User: The target is a cysteine desulfurase from Lactobacillaceae, possibly one domain of it: MAYGQKAKLQGDTRTFELSPEIKRYSLRDVGFVESKGGKFTLERSLDPNSPYNQGFKFKMTVTSALDGFKMVTTTANGIKEVNVFKGNNAETHIEQLNYILKDLMDHNIIVEE
The starting design is an 81-residue minibinder: GEPVLSEKEKRKALEEFGSEAFEAEAKEYAKKKGGYSVSDRAVDNFVDRLEMKMDKRNIRTRSEIEAFARREARKVFANAQ

Computed backbone of the complex, before any changes:
Amino acid sequence: MAYGQKAKLQGDTRTFELSPEIKRYSLRDVGFVESKGGKFTLERSLDPNSPYNQGFKFKMTVTSALDGFKMVTTTANGIKEVNVFKGNNAETHIEQLNYILKDLMDHNIIVEE
Amino acid sequence: GEPVLSEKEKRKALEEFGSEAFEAEAKEYAKKKGGYSVSDRAVDNFVDRLEMKMDKRNIRTRSEIEAFARREARKVFANAQ
């Protein structure tokens, strides 16, 4: 999957764009980790009460030049992309996802289209 | 011995071998578990996780990256039930 200026999660109606105001310190403040290749990665649980990190995960990666990004929601082990807007725990997953996305927007990392 | 790869070469090899290993294990997993299919986003997520793991290890050559990618893919799918 290629990096882009826009991203949309499986099953979401919203499209997000990388903020033109994005800064490295903001990425670090939210909790992104920088790789040796220079890209920034954030991974967060969508299941607040899940023991042993067994719930769904939100993952976002930003290029080292801060000029592209991608997002995905997956099972905990990462083998399957999931539609977090459906299923028995969708309300909980959506609440956690929206909190994460709001935090990213509040730190000028992404904007909603 | 094999050449020591640059960081750029390691990432390219990791993407190649990581994608290949994940897809191979996914195919075998799908034969055993109905309703599973691999997605590009899941492959990409695996490769990104693999890069973070490689950063913590002394993996330097193409063959080492291939072996690492295969071991990690087998581990992930073995644990998936």
Where do they meet?

Model: The binder's second helix lies across target strands bearing K39, K59, K70 and V72, flanked by target loops containing K36 and I79. All structures and outcomes here are computed, not measured, with each effect judged by comparing predicted interfaces.

User: The first trial makes E7->K in helix 1 and V76->T in helix 3. E7 grazes target K36, and V76 grazes target N77 and I79. Is affinity likely to rise or fall?

Model: It is predicted to fall sharply. The variant cannot be placed reliably, and neither mutation can be singled out. The starting design remains the current lead.

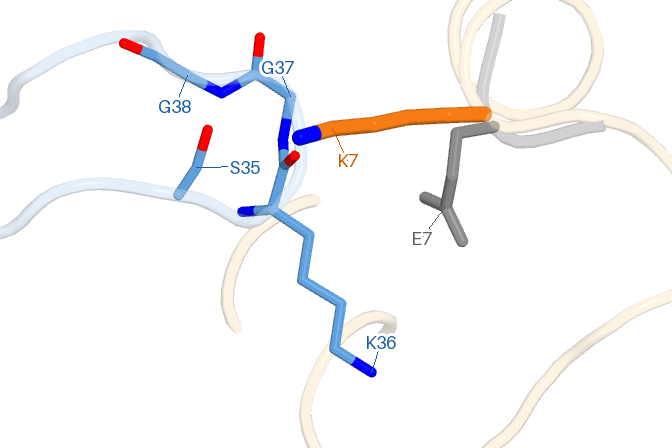
E7->K is overlaid on the earlier pose near target K36 and G37, with the old side chain gray, the new orange and target residues blue. Each close-up shows one of several predicted models, with close polar atoms joined by dashes; the text follows the consensus of the predictions, so the two can differ.

User: Would Y36->Q in the loop, with D48->E, E51->D and D55->N in helix 2, disrupt binding? Y36 packs against target I79, D48 pairs with target K39 and K70, E51 with target K39, and D55 hydrogen-bonds to target K36.

Model: Yes, severe disruption is predicted, with no dependable pose. Resizing the acids may misalign their salt bridges, though the other mutations could matter as much.

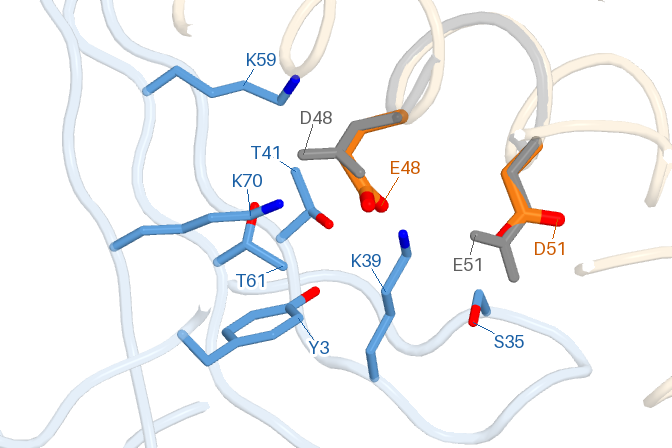
D48->E and E51->D are overlaid on the earlier pose near target S35, K39 and K70.

User: How does Y36->L with V76->M compare with the current lead? Both original residues touch target I79, and Y36 hydrogen-bonds to its backbone.

Model: Predicted binding is far worse, and placement is uncertain. Leucine lacks tyrosine's ring and hydroxyl, which may matter, but methionine could also contribute.

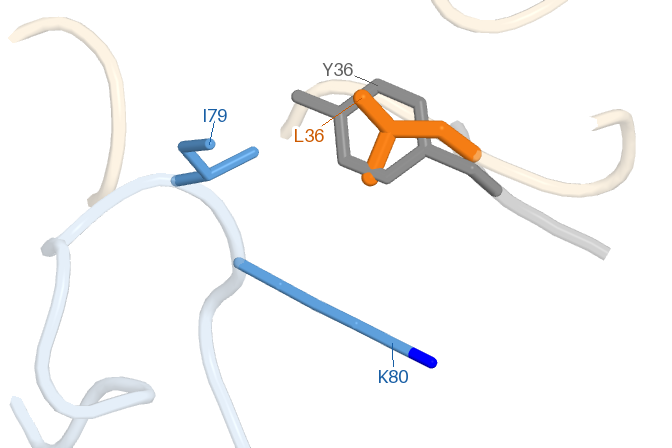
Y36->L is shown beside target I79 and K80.

User: Is V76->D alone, at that light contact with target N77 and I79, likely to gain or lose affinity?

Model: It is likely to lose a great deal, and no clear pose emerges. So slight a contact hardly explains this; perhaps valine supports the binder's own packing.

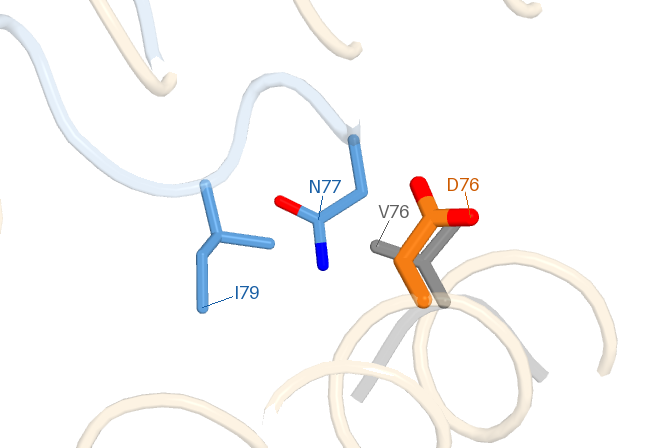
V76->D is shown near target N77 and I79.

User: In helix 2, R41 lies against target M1 and V72, hydrogen-bonds to the target's K8 backbone and forms a salt bridge with its E81. Would R41->L disrupt binding?

Model: Yes, modelled binding drops steeply, leaving no trustworthy pose. Leucine is hydrophobic but cannot supply those polar interactions, which probably explains the loss.

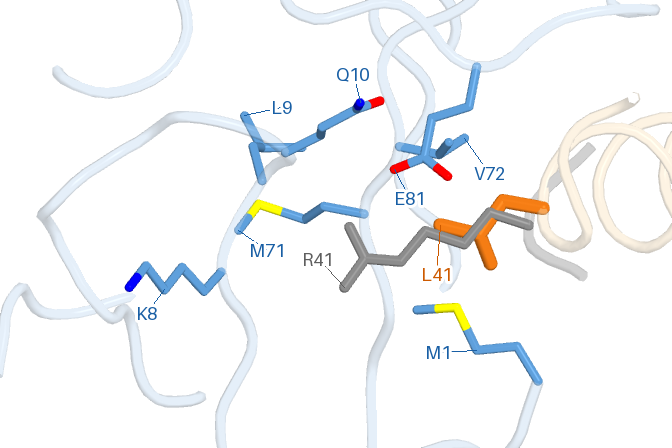
R41->L is overlaid on the earlier pose among target M1, K8, V72 and E81.

User: Nearby, binder D44 touches target M1 and pairs with target K70. How does the binder compare after D44->E?

Model: It is predicted to bind far worse, without a settled pose. The charge is unchanged, so the extra length may be the difficulty.

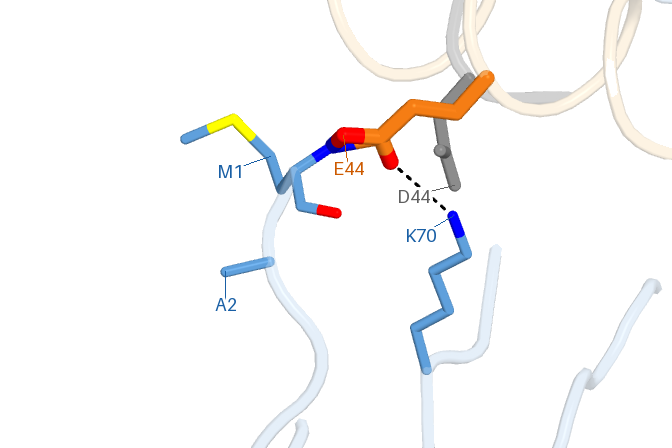
D44->E is shown beside target M1 and K70.

User: M52 in helix 2 rests on target V33 and S35. Is M52->L likely to gain or lose affinity?

Model: It is likely to gain, and this becomes the current lead. L52 contacts target S35 and T41, where a branched, less flexible side chain may fit the strands more snugly.

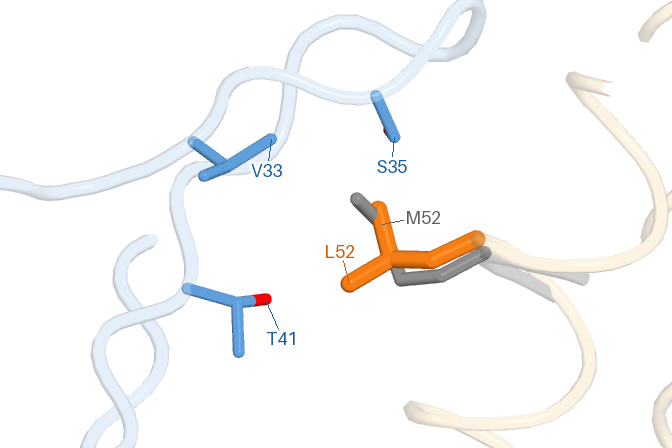
M52->L is shown against target V33, S35 and T41.

User: Would E7->Y, where the glutamate just brushes target K36, disrupt binding?

Model: Yes, predicted binding weakens, so it is not kept. Y7 packs against target K36 and G37 and hydrogen-bonds to the G37 backbone. However, binder R11 loses its packing with target G37, and binder E51 with target K39, possibly outweighing the gain.

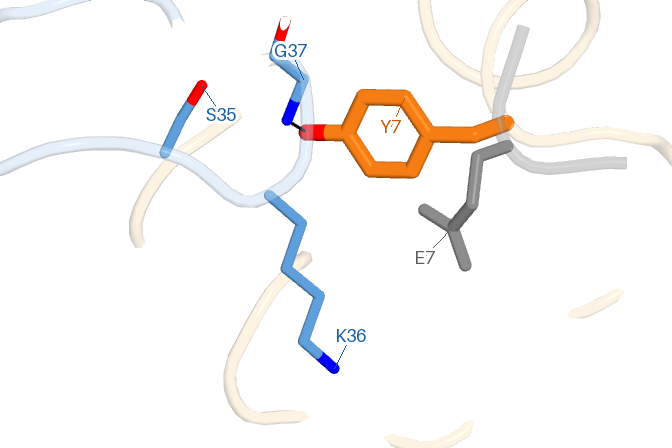
E7->Y is shown beside target K36 and G37.

User: F77 in helix 3 leans on target I79. How does F77->L compare with the current lead?

Model: It is expected to bind worse. L77 still reaches I79, and binder N45 gains a hydrogen bond to the target's G78 backbone, but the larger ring may cover I79 better.

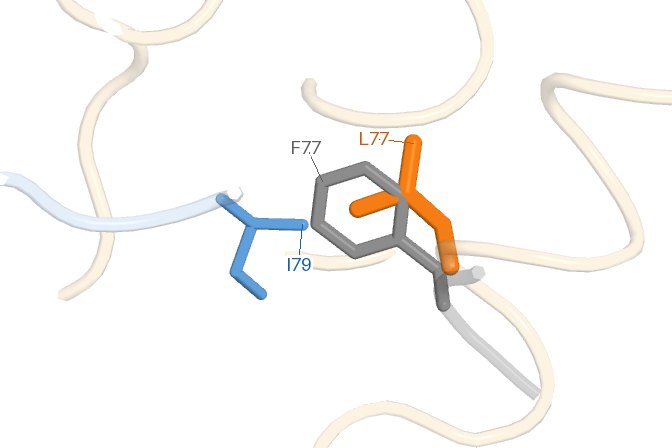
F77->L is shown against target I79.

User: Another trial combines R41->Q, D44->P, D55->E and, in helix 3, A80->Q. R41 and D44 pair with target E81 and K70 respectively, D55 holds target K36, and A80 skims target N77 and I79. Is affinity likely to rise or fall?

Model: It is likely to fall greatly, and the pose is unresolved. Proline may distort helix 2, and those salt bridges are no longer possible, though no cause is isolated.

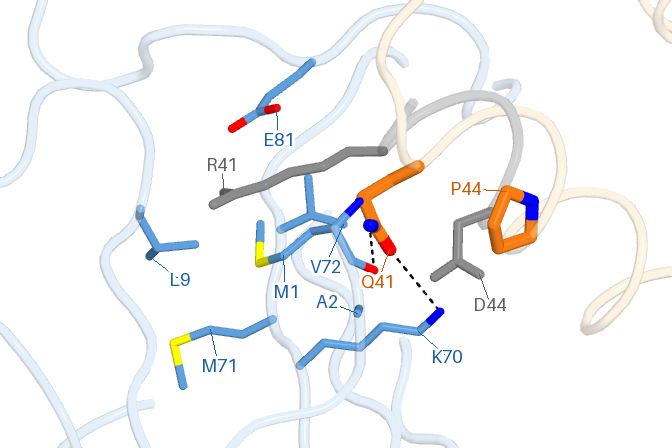
R41->Q and D44->P are shown near target M1, K70, V72 and E81.

User: Would A42->V in helix 2 with N79->Q in helix 3 disrupt binding? In the current lead, A42 touches target I79, while N79 has no lasting target contact.

Model: No, predicted binding improves greatly, and both are carried forward. V42 packs against target I79, K80 and E81, while Q79 only grazes target N77. Binder S39 gains a hydrogen bond to target E81, although binder N45 and R49 lose hydrogen bonds. Valine plausibly fills space against the target loop, but the credit belongs to the pair.

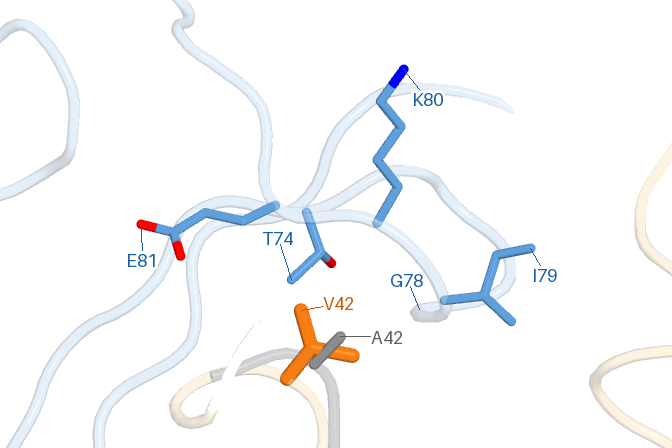
A42->V is shown against target I79, K80 and E81.

User: How does the binder compare after E7->Y, R11->E, D44->S and I65->V? In helix 1, E7 brushes target K36 and R11 touches target G37. D44 contacts target M1 and K70, and I65 in helix 3 makes no steady target contact.

Model: It is predicted to bind better, and all four enter the current lead. Y7 again engages target K36 and G37, E11 scarcely reaches G37, and V65 stays off the interface. S44 touches target M1 and hydrogen-bonds to target K70. Since E7->Y alone fares worse, context seems to matter: replacing R11 may make room for tyrosine, or compact serine may fit better.

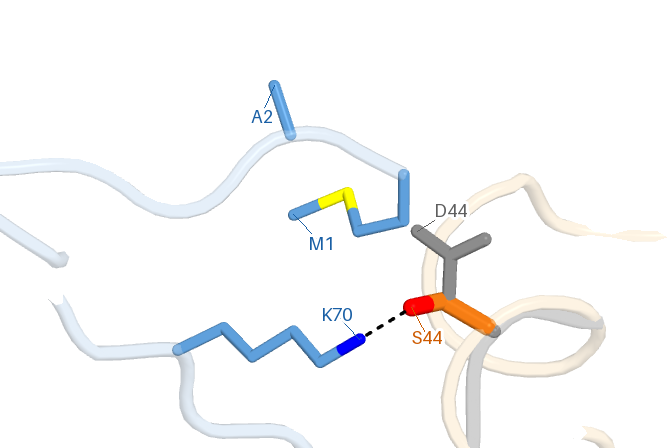
D44->S is shown beside target M1 and K70.

User: Is Y36->F with S39->T, R49->E and R74->K likely to gain or lose affinity? Loop residues Y36 and S39 hydrogen-bond to target I79 and E81 respectively. R49 in helix 2 pairs with target E43, and R74 in helix 3 has no stable target partner.

Model: Likely neither; predicted affinity holds, and the current lead stays. F36 loses the hydrogen bond but still packs against target I79 and K80, and T39 keeps its bond. E49 sits near the like-charged target E43 but pairs with target K59. These effects may be small or may cancel.

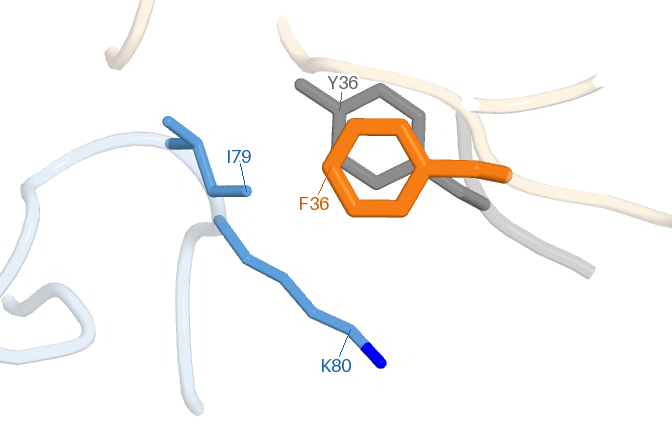
Y36->F is shown beside target I79 and K80.

User: Would Y7->F, Y29->M, D40->A and R41->V disrupt binding? In helix 1, Y7 hydrogen-bonds to target G37 and Y29 covers target I79. In helix 2, D40 grazes target M1 and R41 reaches target K8, V72 and E81.

Model: Yes, modelled binding is weaker. F7 loses its hydrogen bond, M29 still touches target I79, and A40 brushes target A2. V41 contacts only target A2 and V72. Losing arginine's polar contacts may contribute, despite new hydrogen bonds elsewhere.

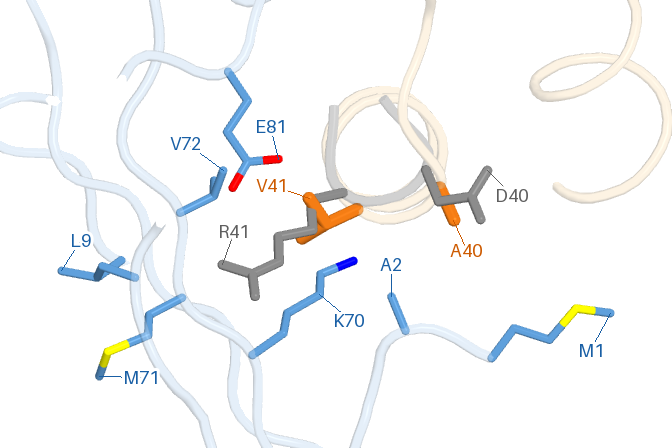
R41->V and D40->A are shown near target M1, A2, V72 and E81.

User: F22 in helix 1 also rests against target I79. How does F22->I compare with the current lead?

Model: It is predicted to bind worse. I22 has no persistent target contact, suggesting that the ring provides the necessary reach.

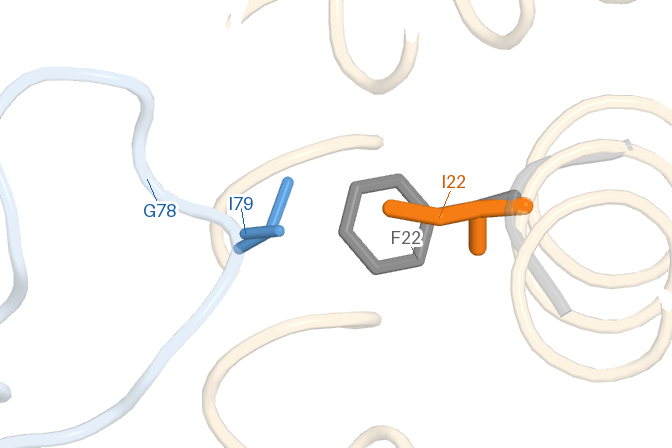
F22->I is shown near target G78 and I79.

User: Is F22->H with R41->W, V42->R and R49->G likely to gain or lose affinity? F22 and V42 touch target I79, while R41 and R49 pair with target E81 and E43 respectively.

Model: It is likely to lose heavily. W41 packs across target V72, T74, K80 and E81, and R42 pairs with E81, but H22 and G49 lose steady target contact. Poorer packing around I79 and a helix loosened by glycine are both plausible causes.

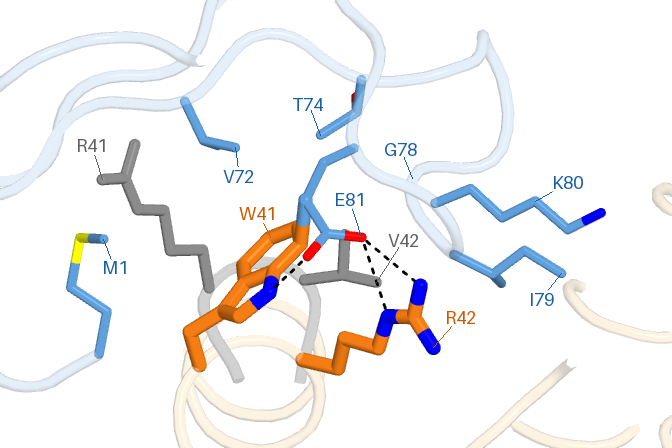
R41->W and V42->R are shown among target V72, T74, K80 and E81.

User: Would R49->T alone, replacing the arginine paired with target E43, disrupt binding?

Model: No, predicted binding looks undisturbed, and the current lead stays. T49 makes no lasting target contact, so that salt bridge appears dispensable.

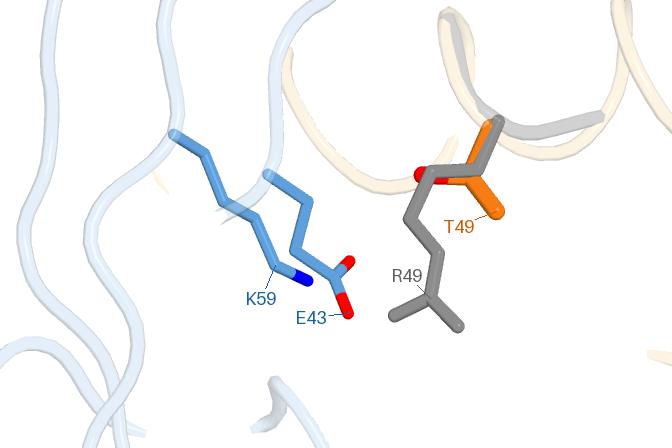
R49->T is shown near target E43 and K59.

User: Which design is best overall?

Model: The one carrying E7->Y, R11->E, A42->V, D44->S, M52->L, I65->V and N79->Q. It is predicted to bind far better than the start, with a confidently modelled interface: GEPVLSYKEKEKALEEFGSEAFEAEAKEYAKKKGGYSVSDRVVSNFVDRLELKMDKRNIRTRSEVEAFARREARKVFAQAQ

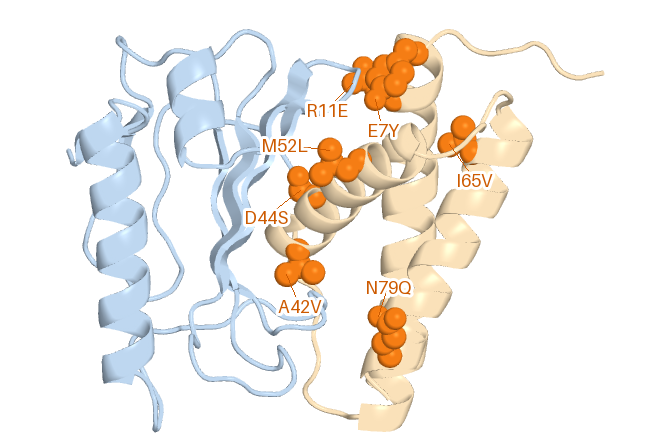
The final complex shows the target in pale blue and the binder in pale orange, with side chains that differ from the start as orange spheres.

User: What does this target want from a binder?

Model: The predictions favor hydrophobic cover for target I79, with aromatic rings at binder positions 22 and 77, probably also 29 and 36, and valine at 42, though its benefit is seen only alongside Q79. Along helix 2, they favor arginine at 41 to reach target E81, a short polar side chain at 44 beside target K70, and leucine at 52. The best design also keeps binder D48, E51 and D55 against the target's lysines, although none is tested alone. Binder position 49 appears tolerant, while tyrosine at 7 seems to depend on context.

The predictions argue against swapping F22 or F77 for smaller aliphatic residues, removing the arginine at 41, lengthening the acid at 44, or putting aspartate at 76.